The target is an L,D-TPase catalytic domain-containing protein from Paraburkholderia, possibly a single domain of it.

Target sequence: MVWIYKHESHKLYHDDEYITDTGYSGKGEHKDRHSSQYVRDKGPIPVGLYEITAPFPHPKTGRHSMRLNPVAGTSLGGRDGFMIHGDSIKEPGNASNGCIVLHLPYRQQIWNSGDRMLRVEHP

Starting minibinder: QPKPSLEELAEMPGLSDDDRAIVRAAIELRRQFIAEEDPAEMERIAEELKAALASAKEMAVKIRLRDLVEMVLDQLKAMQ

All structures and effects described here come from computation, not experiment.

The first mutant combines F33V and E36K. In the starting binder, F33 in helix 2 packs against the target's L49 and V71, while loop residue E36 grazes the target's A72. In our computational screen, the pair is predicted to weaken binding greatly. No reliable pose emerges. Valine may be too short to cover the hydrophobic patch, though the charge reversal could also contribute.

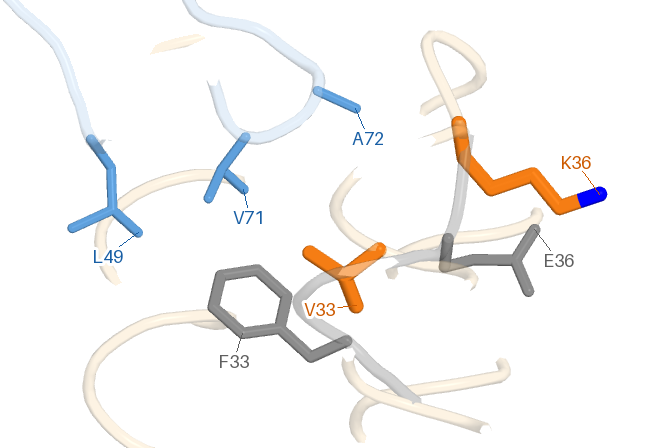
F33V and E36K near the target's L49, V71 and A72, with old side chains gray, new ones orange and target residues blue. Each close-up shows one of several predicted models, with close polar atoms joined by dashes; the description keeps to bonds found in a majority of the models.

The next mutant, F33I, changes only the ring that rests on the target's L49 and V71. It is likely a major setback, with no dependable placement on the target. Isoleucine is also hydrophobic, so the patch seems to need the reach or flat face of phenylalanine.

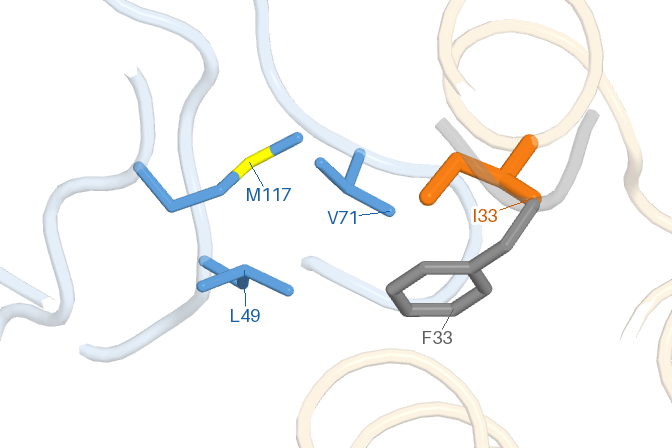
F33I with the target's L49, V71 and M117.

E36V and M79F replace the glutamate near the target's A72 and a helix 4 methionine lying against its A72 and G73. For this variant, the predicted strength of binding grows. V36 still only brushes A72, F79 keeps both of the methionine's partners, and the binder's M42 now packs on A72 too. A ring may lie well over these small residues, and removing a nearby charge may help, but the effects cannot be separated. Both edits are carried forward into the best design so far, the base and comparison for each new mutant.

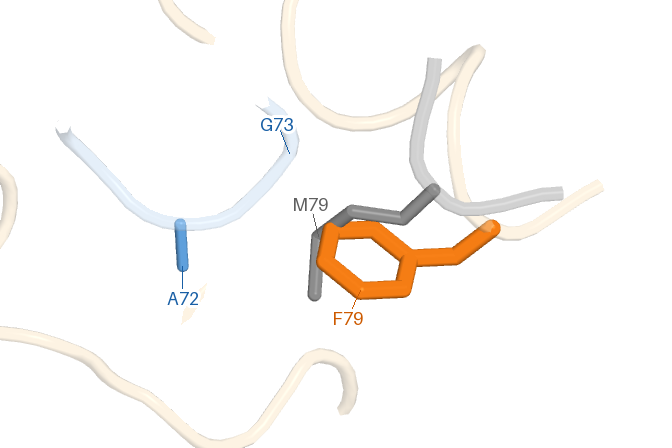
M79F with the target's A72 and G73.

M42L alters that helix 3 contact with A72. It comes with Q75W in helix 4, where glutamine packs on the target's L49 and hydrogen bonds to its T74 and A72 backbone. For this variant, the computed affinity declines steeply. The binder has no credible pose. Tryptophan is bulky and cannot reproduce glutamine's hydrogen bonding, a plausible cause, although M42L may share the blame.

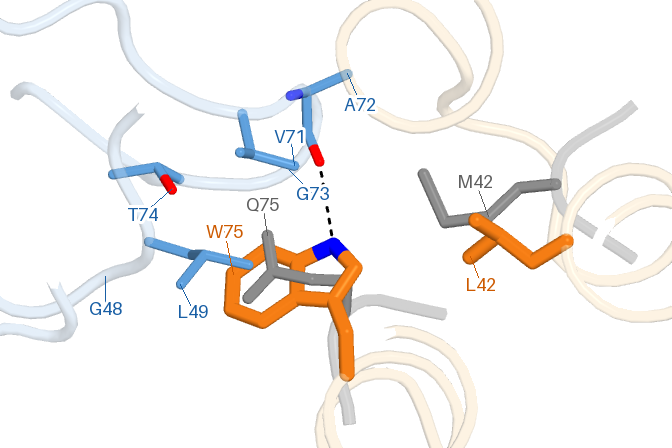
Q75W and M42L with the target's G48, L49 and V71 to T74.

R30G removes a helix 2 arginine that skims the target's M1, and M71F replaces a helix 4 methionine packed against its V2 and L49. Modelled engagement of the target wanes sharply, leaving no trustworthy complex. Glycine could loosen the helix, and a rigid ring may not fit where flexible methionine does.

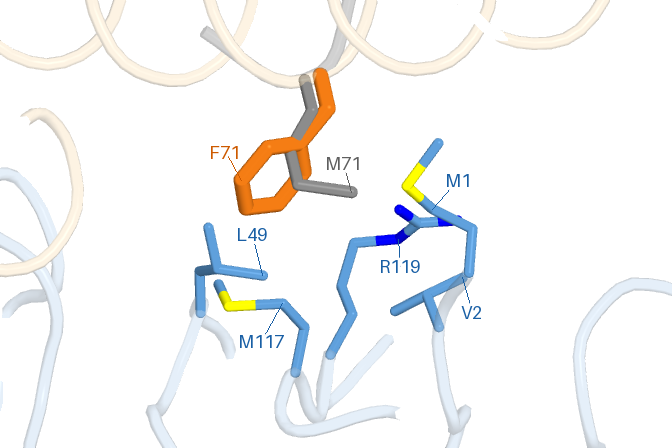
M71F laid onto the earlier pose, with the target's M1, V2, L49, M117 and R119.

M71P and F79Q change two helix 4 contacts, one with the target's V2 and L49, the other with its A72 and G73. Our screen predicts that the pair weakens binding severely. No convincing pose is found. Proline probably disrupts the helix, and glutamine offers less nonpolar surface than the ring.

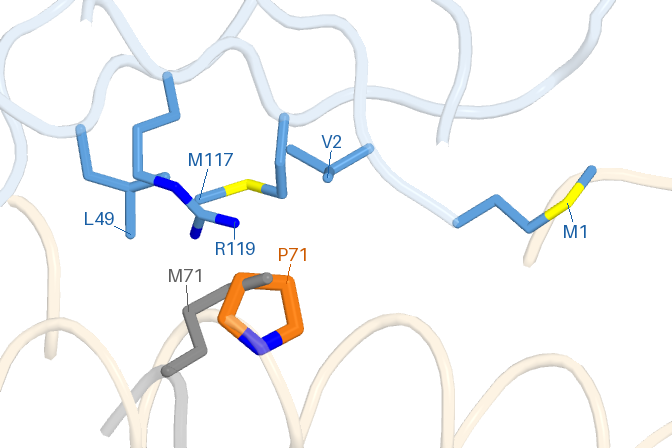
M71P with the target's M1, V2, L49, M117 and R119.

F33K and Q75M replace the ring on the target's L49 and V71 and the amide bonded to its A72 and T74. Together they are likely a large setback, and the model cannot place the binder with confidence. Lysine would bring charge onto a hydrophobic patch, while methionine would give up the hydrogen bonds. Either might be enough.

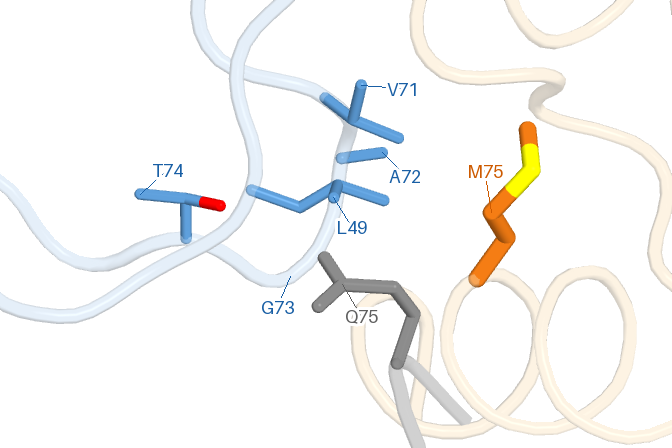
Q75M laid onto the earlier pose, with the target's L49 and V71 to T74.

Q75E alone swaps that amide, with its links to the target's L49, A72 and T74, for a carboxylate of similar shape. The predicted strength of binding shrinks drastically, and the pose becomes uncertain. Glutamate cannot donate a hydrogen bond to a backbone carbonyl, and its charge would be costly to bury. The site appears to need a neutral donor, of suitable size.

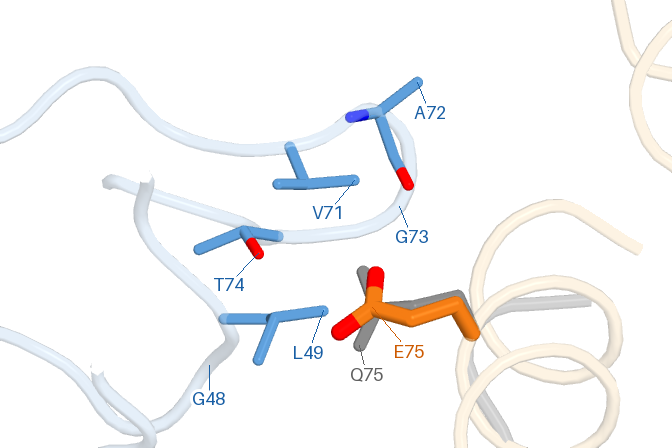
Q75E laid onto the earlier pose, with the target's G48, L49 and V71 to T74.

I34N changes a helix 2 residue that packs against the target's E51 and M117. The computed affinity falls a long way, with no reliable complex. Isoleucine presumably covers M117 and the carbon stem of E51 in a way that polar asparagine cannot.

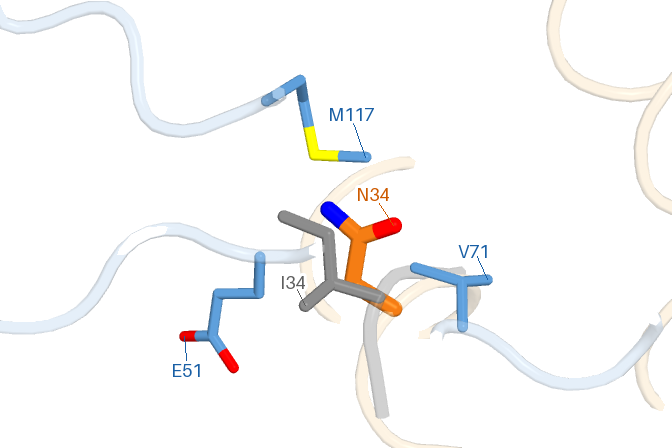
I34N laid onto the earlier pose, with the target's E51, V71 and M117.

L68H edits a helix 4 leucine at the fringe of the target's M1. Predicted engagement of the target wanes. Histidine is just as peripheral to M1, and the binder's Q75 adds packing and a backbone hydrogen bond with the target's V71. These contacts do not explain the loss. Leucine may instead support the binder's own fold.

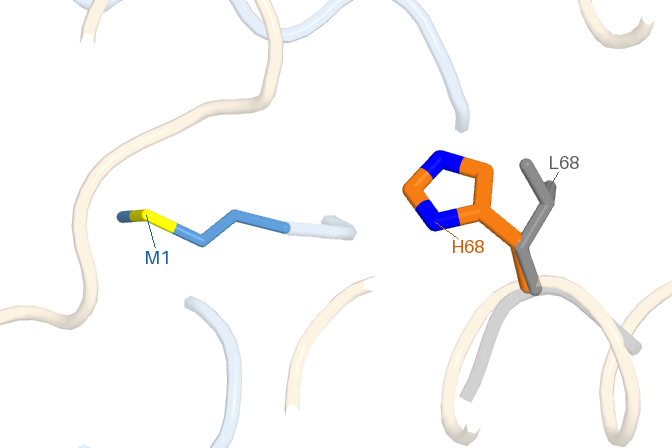
L68H with the target's M1.

I34T and D67E change the isoleucine on the target's E51 and M117 and a helix 4 aspartate that hardly reaches its M1. In our screen, the pair is predicted to weaken binding. T34 keeps M117 but loses E51, and E67 remains marginal. Threonine may preserve part of isoleucine's branched packing, which would fit a milder loss than with asparagine, but its effect is not isolated.

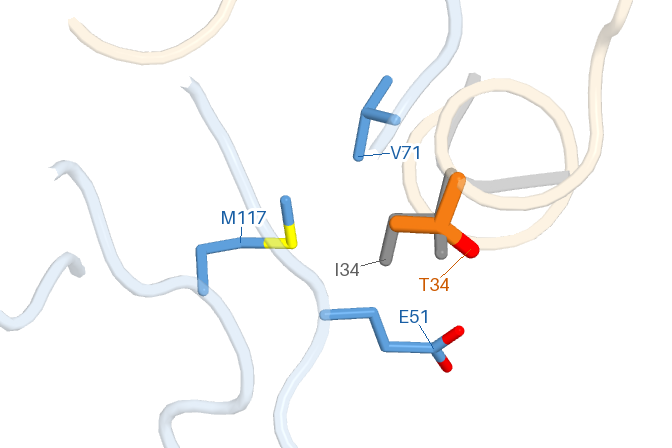
I34T with the target's E51, V71 and M117.

L68E puts an acid in place of the leucine bordering the target's M1. It is likely a severe setback, yielding no dependable pose. So slight a target contact hardly accounts for this. As with histidine, lost hydrophobic support within the binder is a possibility, here made worse by a full charge.

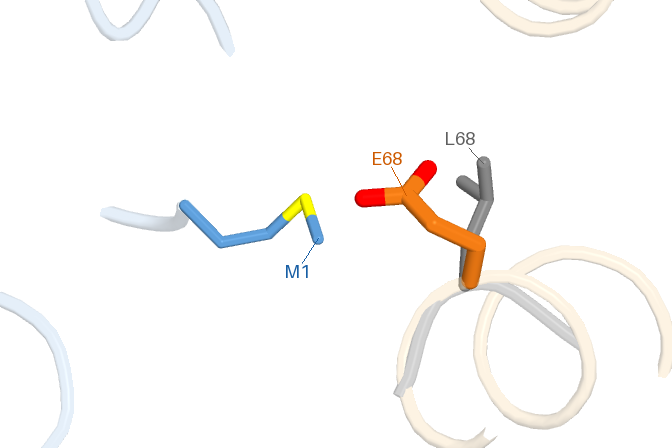
L68E laid onto the earlier pose, with the target's M1.

M42E and L68A replace the methionine against the target's A72 and the leucine near its M1. The modelled strength of binding shrinks greatly, and no placement is convincing. Charge may suit the A72 contact poorly, and alanine could leave a gap among the binder's helices.

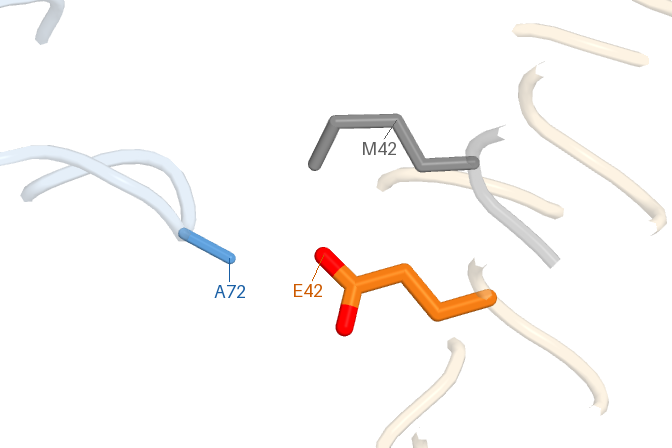
M42E laid onto the earlier pose, with the target's A72.

S5N edits the loop before helix 1, where serine sits just within reach of the target's D115 in the best design so far. For this variant, the predicted affinity improves substantially. N5 forms a hydrogen bond with D115, probably because the longer side chain brings a donor close enough to the aspartate. S5N joins E36V and M79F in the best design so far.

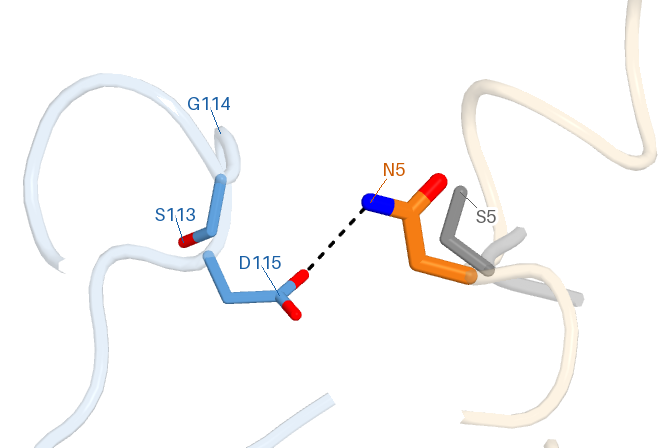
S5N with the target's S113, G114 and D115.

L6V shortens a helix 1 leucine resting on the target's M1, and A78S adds a hydroxyl to a helix 4 alanine against its G73. Computed engagement of the target wanes. V6 has no lasting target contact. S78 keeps its packing and hydrogen bonds to the G73 backbone, while the binder's Q75 gains packing on V71. The lost leucine contact may outweigh these gains, though neither edit is tested alone.

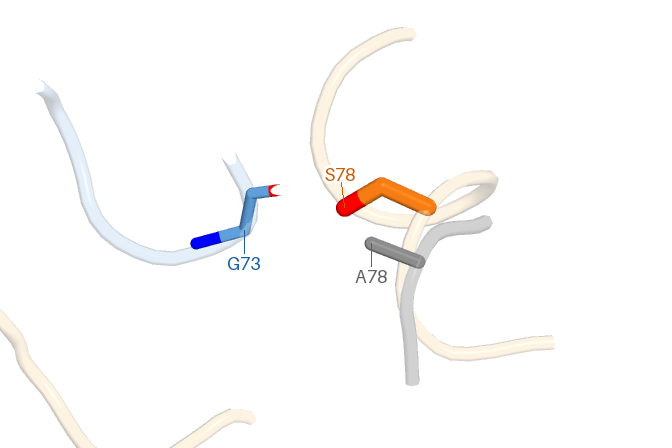
A78S with the target's G73.

F33Q and I34R replace neighbors that cover the target's L49 and V71, and its E51 and M117, respectively. Our screen predicts that they weaken binding heavily. No credible pose remains. Arginine could in principle pair with E51, but losing two hydrophobic side chains probably costs more.

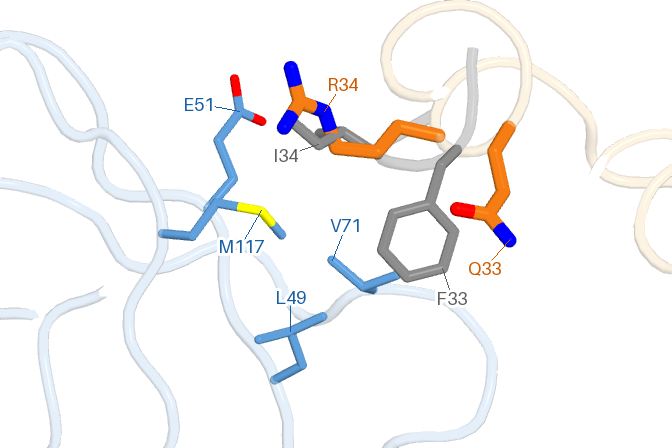
I34R and F33Q laid onto the earlier pose, with the target's L49, E51, V71 and M117.

L6A trims the leucine on the target's M1 to a methyl group. It is likely a major setback. A6 still touches M1, but the binder shifts. Its K3 packs and forms a salt bridge with the target's D16, and its R30 hydrogen bonds to the M1 backbone. Meanwhile N5 loses its bond to D115, and both F33 and M71 leave the target's L49. Together with the valine mutant, this suggests that leucine's length helps hold the binder in position.

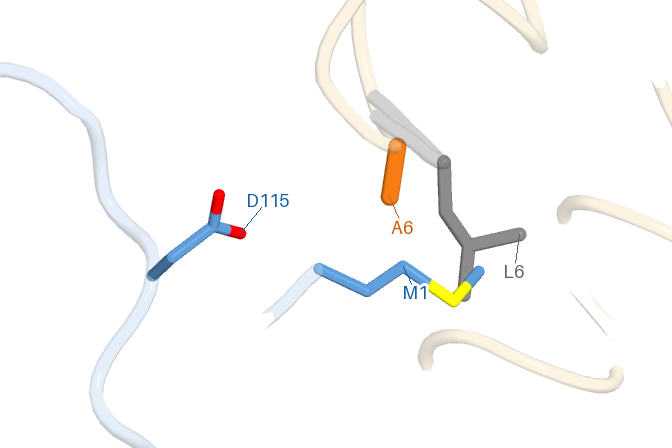
L6A with the target's M1 and D115, the old binder laid onto the new pose.

The best design overall carries S5N, E36V and M79F. It has a confidently modelled interface and is predicted to bind far better than the start.

Final sequence: QPKPNLEELAEMPGLSDDDRAIVRAAIELRRQFIAVEDPAEMERIAEELKAALASAKEMAVKIRLRDLVEMVLDQLKAFQ

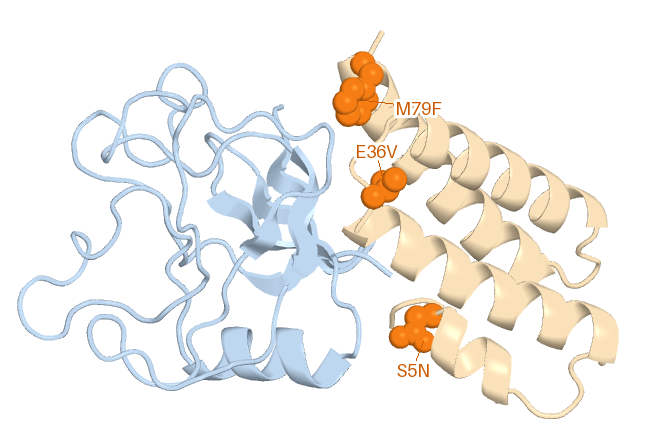
The final complex, with the target pale blue, the binder pale orange and the changed side chains as orange spheres.

The predictions favor hydrophobic cover for the target's V2, L49, V71 and M117, supplied by the binder's F33, I34 and M71. The aromatic ring at 33 and isoleucine at 34 have the most direct support. Binder position 75 favors glutamine, whose neutral amide bonds to the target's T74 and the backbone of V71 and A72. The target's A72 and G73 take nonpolar packing from M42, A78 and F79, with the ring at 79 supported only in combination with V36.

Elsewhere, the models favor asparagine at binder position 5 to bond with the target's D115, and leucine at 6 against its M1. Leucine is also preferred at 68 despite little target contact. The binder's R64 retains a salt bridge to the target's D15, and its E7 remains near the like-charged D115, but neither is tested. The predictions argue against smaller or polar replacements at 33 and 34, charge at 68 or 75, shortening L6, and probably proline in helix 4. An added hydrogen bond is not enough if it comes at the expense of the central packing.